Designing a nanobody against a bacterial MoaD/ThiS family protein

The target, a MoaD/ThiS family protein: MHDGSKTIRVTVRLFTGLDKDVGEVGQNPRDGITLNLPKGTRLRKLTKMLDLPDRYSLAYFVNGKQVGLLRKLRDGDEVACLRPSAGG

The starting nanobody, numbered sequentially along its chain: QVQLVESGGGLAKPGGSLRLSCVATGTLYRVLLKGWYRQAPGKDRELVAEIFRSGIKNYADSVKGRFTISRDDAKNAVYLQMSDLKSEDTAVYYCNILDLYPKGSGYDSVLYWGQGTRVTVSS

Predicted complex (target, then binder):
């Protein structure tokens, strides 16, 4: 674990159309968003920063495991955000 | 380059008020978050208040009801109105701004920090 007084870097990938709500990227939604965050930041704070629509109804994964909004993020975490399936 | 310039610190008596200002120079793309942190001698830097792009505000428990964060997006500024000051509020106060900018086919971010402004509350 790195020194706890600093920042962490996380990568967020938005799927199921969510990338349009953060701003026009114009390319591949899989390319993601790299955020430099204070150590101790929880997933809920990240969703507020990105102002994700319906953020309490989205599915969230960190490093491939589904998690809740209180998950504390760590340096190098890969976060995926998806709308629940509704038949695509 | 972006630089954050804090002002408004100084000496206050217990129960007094100060207003901190932080203004960014340069170009910001999409500001996600603005905040104030403080660091007292011998302690870790701690969150005091923050304001999200959406307008949602968050405060440390120790300052709720006494401090108010606000912003002026046209000036790339963030403010901290401090009221009912206590000796425990003595610290160097730092602003920060998280900016999201395009990079490649995605986005990257920068967390900018100011140089700090000293607040001393003494009886």

Every structure and outcome here comes from computational prediction, and none has been measured.

What happens with alanine in place of the binder's Phe52, leucine in place of Ser54 and proline in place of Ser109? Phe52, in CDR2, rests against the target's Lys45, Lys48 and Met49, Ser54 grazes target Asp51, and Ser109, in CDR3, hydrogen-bonds to target Thr34 and Asn36. The variant ranks far lower and has no reliable pose. Alanine removes a ring and proline a backbone hydrogen-bond donor, but their effects cannot be separated here.

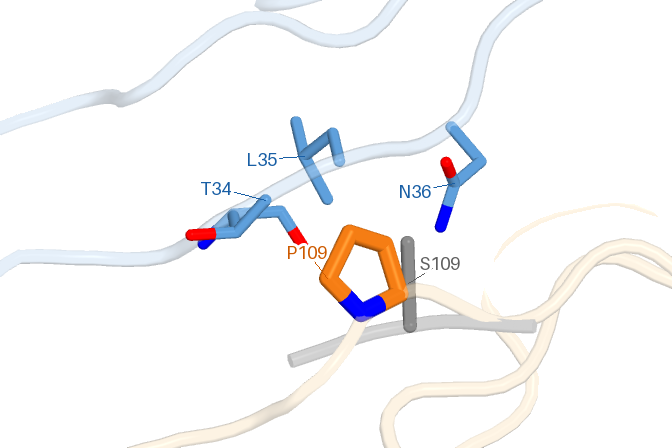
Proline in place of Ser109, laid onto the earlier pose near target Thr34, Leu35 and Asn36, with the old side chain gray, the new one orange and target residues blue. Only one of the repeated predictions is pictured each time, with dashes for its possible hydrogen bonds; the text counts only contacts that most of the models share.

What about isoleucine in place of Asp108, a CDR3 residue that forms a salt bridge with target Arg9 and touches Thr34? Predicted binding is about the same, so the starting design remains the current lead. The pose changes, putting the isoleucine against target Asp19 and Val22, so this says little about the salt bridge's worth.

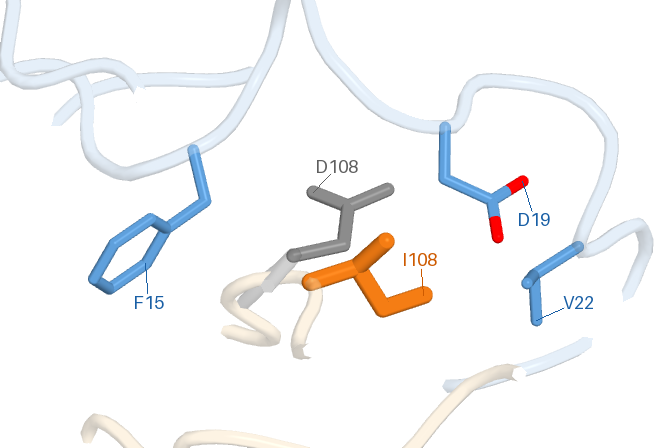
Isoleucine in place of Asp108 near target Phe15, Asp19 and Val22, with the old binder laid onto the new pose.

How does asparagine fare in place of CDR3's Ser105, which hydrogen-bonds to target Asp31? It ranks about level and is not kept. Asn105 bonds to Asp31 through its backbone, and binder Asp44 gains a salt bridge with target Lys6. One polar residue seems to serve as well as the other.

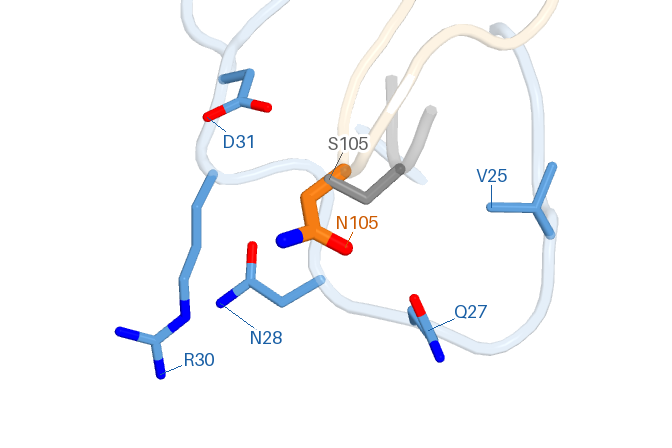
Asparagine in place of Ser105, with target Val25, Gln27, Asn28, Arg30 and Asp31.

What does tryptophan do in place of Gly104, which only brushes target Gln27 from CDR3? The ranking hardly moves, and glycine stays. The pose is different, and the large ring finds no lasting partner on the target.

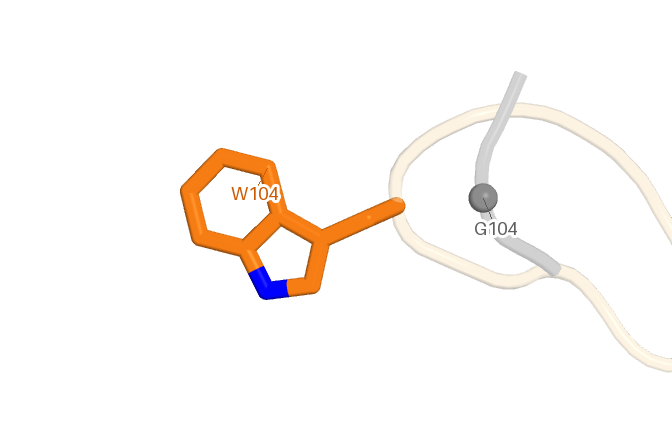
Tryptophan in place of Gly104, with the old binder laid onto the new pose and no target residue close enough to draw.

What if alanine in place of Phe52 is the only mutation, taking the ring away from target Lys45, Lys48 and Met49? This is a far poorer predicted binder, with no dependable pose, so this mutation alone is enough to account for the first variant's result. Lysine has a long hydrocarbon stem beneath its charge, and the two stems and the methionine probably form a nonpolar patch that a methyl group cannot cover.

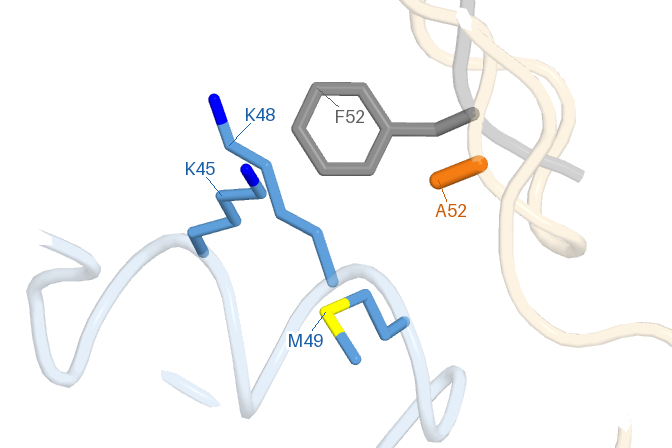
Alanine in place of Phe52, with target Lys45, Lys48 and Met49.

How does isoleucine in place of Phe52 do on that same patch? It too ranks far lower, and its placement is uncertain. Being hydrophobic is apparently not enough, perhaps because a branched side chain lacks the ring's reach and flat face.

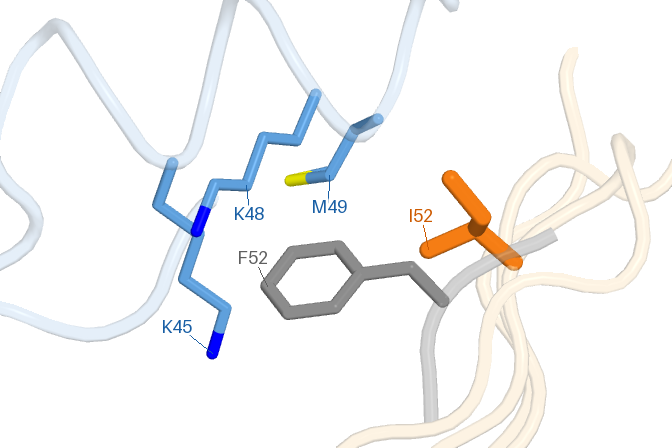
Isoleucine in place of Phe52, with target Lys45, Lys48 and Met49.

And tryptophan in place of Phe52, offering those residues a larger aromatic? Predicted binding is much weaker, again without a trustworthy pose. The site seems to select for size and shape, and the current lead keeps its phenylalanine.

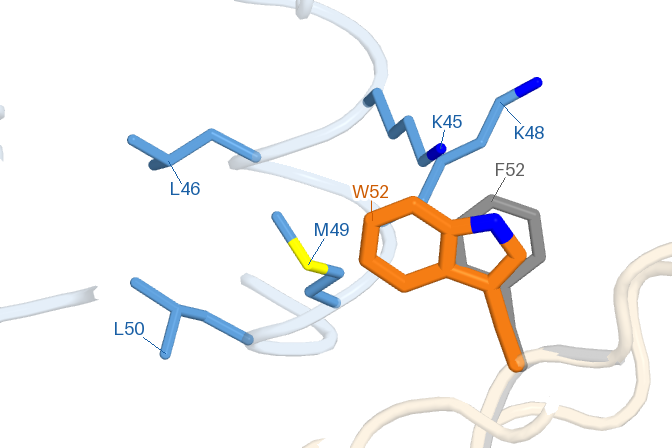
Tryptophan in place of Phe52, laid onto the earlier pose near target Lys45, Leu46, Lys48, Met49 and Leu50.

What comes of asparagine in place of Leu98, a CDR3 residue in faint contact with target Asn36, Leu37 and Met49? It is expected to help, and this variant becomes the current lead. Asn98 hydrogen-bonds to the backbone of Asn36 and lies against Met49, although binder Ser109 gives up some of its bonding to Thr34 and Asn36. The amide probably satisfies a backbone group on the target's strand, which leucine cannot do.

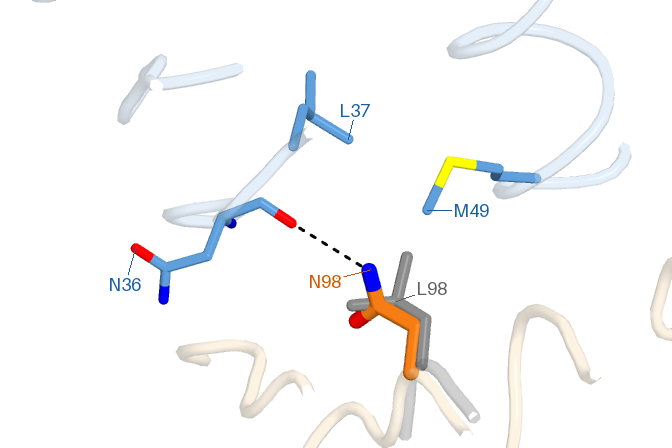
Asparagine in place of Leu98, with target Asn36, Leu37 and Met49.

Does histidine in place of Ser105, the hydrogen-bond partner of target Asp31, make a difference? The variant ranks about even, and serine stays. His105 touches Asp31 and pairs its backbone with those of target Arg30 and Asp31. Such bonds need no particular side chain, which may explain the tolerance here.

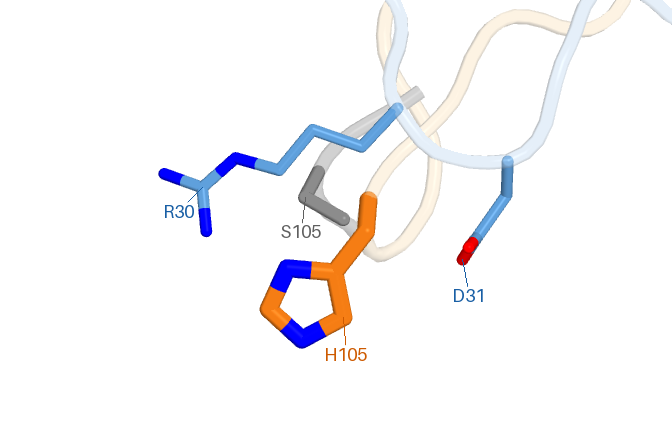
Histidine in place of Ser105, with target Arg30 and Asp31.

What about aspartate in place of Asn58, a CDR2 residue with no regular target contact? Predicted binding is stronger, and the mutation joins Asn98 in the current lead. Asp58 forms a salt bridge with target Lys48, binder Ile56 settles against the same lysine, and Ser105 gains backbone bonds to the target. The likely reason is charge, since aspartate keeps nearly the shape of asparagine while complementing a positive face of the target's helix.

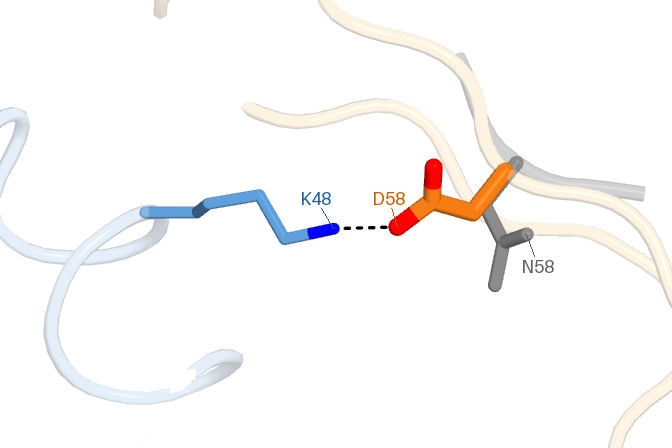
Aspartate in place of Asn58, with target Lys48.

What follows from phenylalanine in place of CDR3's Leu100, which lightly touches target Ile33 and Leu35? It is expected to hurt and is dropped. The ring makes fuller contact with both residues and binder Tyr37 reaches target Pro38, but Ile56 leaves Lys48. The extra bulk may shift the binder, though the contacts do not clearly explain the loss.

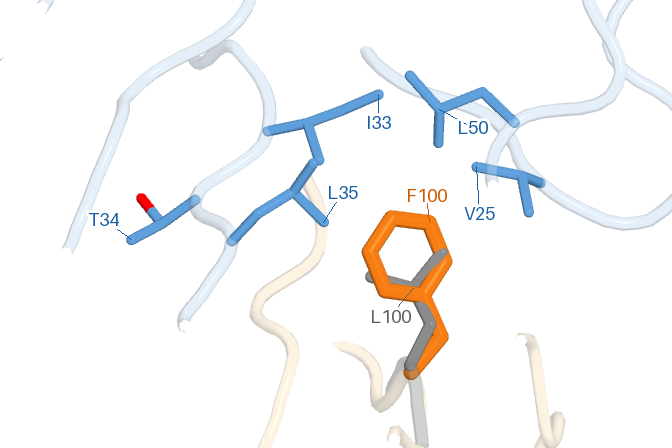
Phenylalanine in place of Leu100, with target Val25, Ile33, Thr34, Leu35 and Leu50.

How does the binder respond to glutamate in place of Lys34, arginine in place of Pro102 and histidine in place of Ser105? Lys34 in CDR1 and Pro102 in CDR3 have no steady partners, while Ser105 now bonds to target Arg30 and Asp31. Predicted binding is essentially unchanged, and the current lead stands. Neither new charge engages the target, and His105 keeps a backbone bond to Asp31.

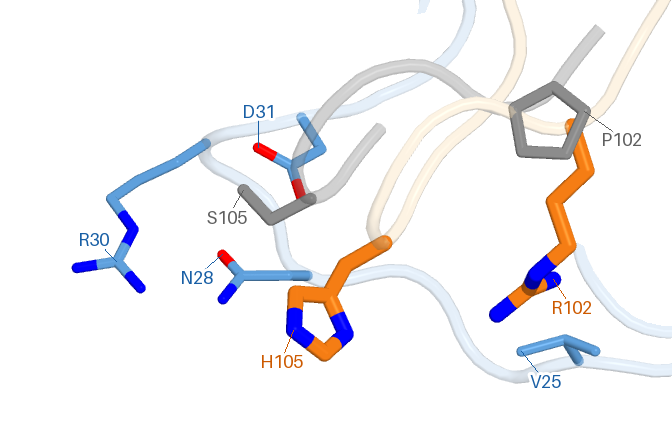
Histidine in place of Ser105 and arginine in place of Pro102, with target Val25, Asn28, Arg30 and Asp31.

What if asparagine in place of Ile56 accompanies phenylalanine in place of Leu100 and arginine in place of Pro102? Ile56 leans on target Lys48, Leu100 skims Ile33 and Leu35, and Pro102 is free of the target. The variant ranks far lower and is set aside. Asn56 loses the lysine, Phe100 meets target Val25, Ile33 and Leu35, and binder Lys103 comes near the like-charged target Arg9. Phe100 hurt on its own, and lost packing and repulsion may add to that.

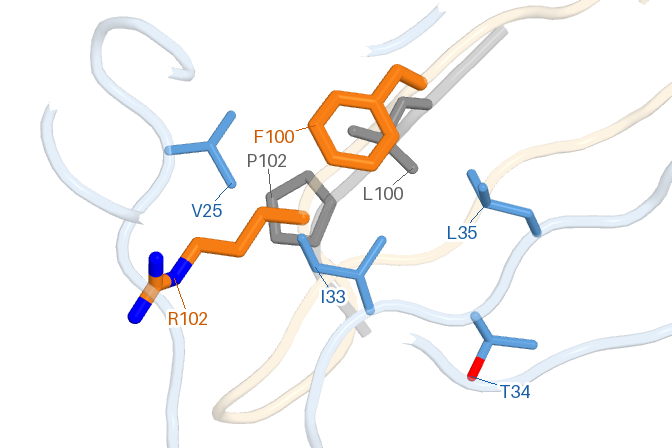
Phenylalanine in place of Leu100 and arginine in place of Pro102, with target Val25, Ile33, Thr34 and Leu35.

What, then, does arginine in place of the unengaged Pro102 do alone? It ranks about the same and is not adopted. Arg102 also finds no steady partner, so it is unlikely to have caused the previous drop by itself.

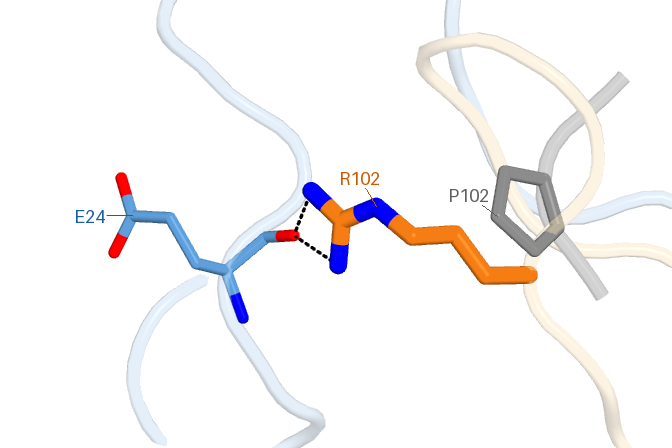
Arginine in place of Pro102, with target Glu24.

What about valine in place of Leu33, histidine in place of Ser105 and alanine in place of Gly106? Leu33, in CDR1, contacts target Met49, Ser105 bonds to target Arg30 and Asp31, and Gly106 grazes Pro29, Asp31 and Gly32. This is a better predicted binder, and all three mutations enter the current lead. Val33 keeps Met49, His105 and Ala106 both sit against Asp31, and framework Tyr37 gains target Pro38, while Ile56 leaves Lys48. Alanine may steady the loop, and valine may let the binder seat differently. Histidine alone was neutral earlier, but no single mutation can be credited.

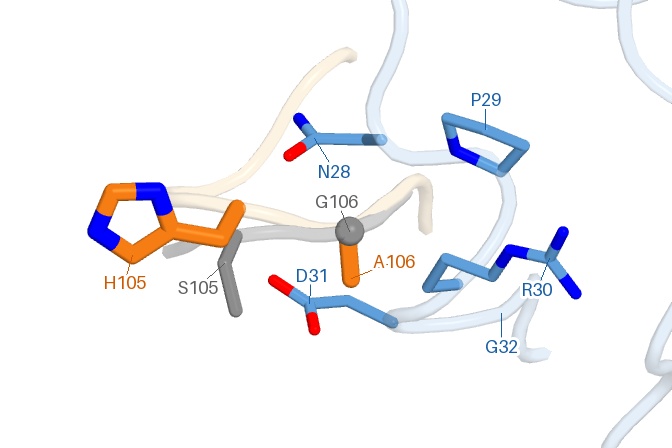
Histidine in place of Ser105 and alanine in place of Gly106, with target Asn28, Pro29, Arg30, Asp31 and Gly32.

Where do leucine in place of Phe52, aspartate in place of Gly104 and valine in place of Leu111 take the design? Phe52 covers target Lys45, Lys48 and Met49, Gly104 has no steady contact, and CDR3's Leu111 lies along target Asn36, Leu37 and Pro38. Predicted binding is far weaker, so none is kept. Leu52 reaches only Lys48, Val111 just brushes Asn36, Asp104 finds no partner, and binder Tyr37 loses Pro38 and Lys45. Shrinking both hydrophobic side chains probably loosens the fit.

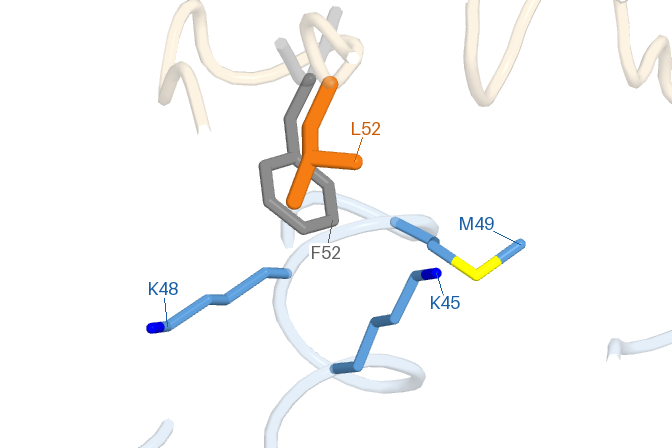
Leucine in place of Phe52, with target Lys45, Lys48 and Met49.

How does isoleucine in place of Phe52 fare in the current lead, where the ring still spans target Lys45, Lys48 and Met49? Once more it ranks far lower and is dropped. Ile52 holds only Lys48, suggesting that the gains elsewhere cannot replace the ring's coverage.

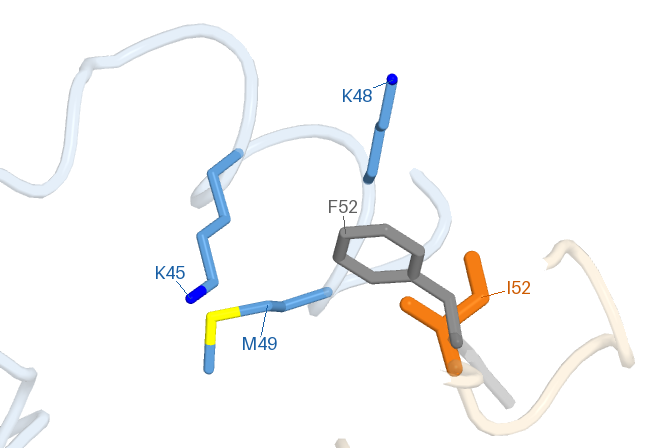
Isoleucine in place of Phe52 in the current lead, with target Lys45, Lys48 and Met49.

What happens with tyrosine in place of Phe52, aspartate in place of Ser54 and alanine in place of Leu100? Phe52 occupies its usual patch, Ser54 is near target Asp51, and Leu100 skims target Val22, Ile33 and Leu35. The combination is expected to hurt greatly, and the current lead stands. Tyr52 keeps the ring's contacts, but Asp54 puts a negative charge beside Asp51, Ala100 loses touch with the target, and binder Tyr107 loses its backbone bond to target Gly32. Repulsion and lost packing are plausible causes, and tyrosine's own effect remains unknown.

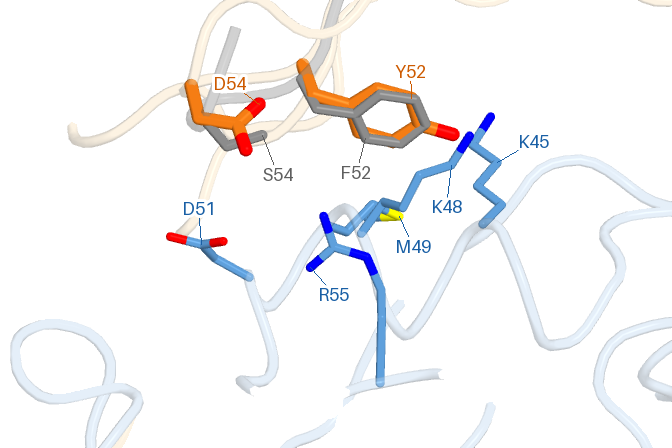
Tyrosine in place of Phe52 and aspartate in place of Ser54, with target Lys45, Lys48, Met49, Asp51 and Arg55.

The best design overall carries Val33, Asp58, Asn98, His105 and Ala106, and it ranks far higher than the start, with a confidently predicted interface.

Its sequence is: QVQLVESGGGLAKPGGSLRLSCVATGTLYRVLVKGWYRQAPGKDRELVAEIFRSGIKDYADSVKGRFTISRDDAKNAVYLQMSDLKSEDTAVYYCNINDLYPKGHAYDSVLYWGQGTRVTVSS

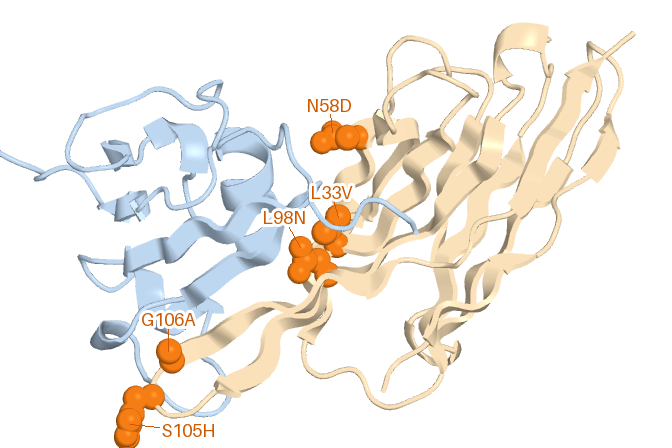
The final complex, with the target pale blue, the binder pale orange and the side chains that differ from the start as orange spheres.

So what does this target want from a binder? On its helix, the predictions favor phenylalanine at binder position 52, across target Lys45, Lys48 and Met49. Around that ring they favor acidic partners for the lysines, Glu50 for Lys45 and Asp58 for Lys48, and aliphatic side chains at positions 32 and 33 against Met49.

Along the target's strand, they favor a small amide at binder position 98 for the backbone of Asn36. The best design also keeps the backbone bonds of Tyr107 and Ser109 to target Gly32, Thr34 and Asn36, with Leu111 and Tyr37 against target Pro38 and Ala106 beside target Asp31. Binder position 105 accepts serine, asparagine or histidine, and arginine at 102 adds nothing.

The predictions argue against alanine, isoleucine or tryptophan at binder position 52 and phenylalanine at 100. Less certainly, since these changes came only in combinations, they discourage proline at 109, smaller side chains at 52, 100 and 111 such as leucine, alanine and valine respectively, asparagine at 56, and a negative charge at 54 beside target Asp51.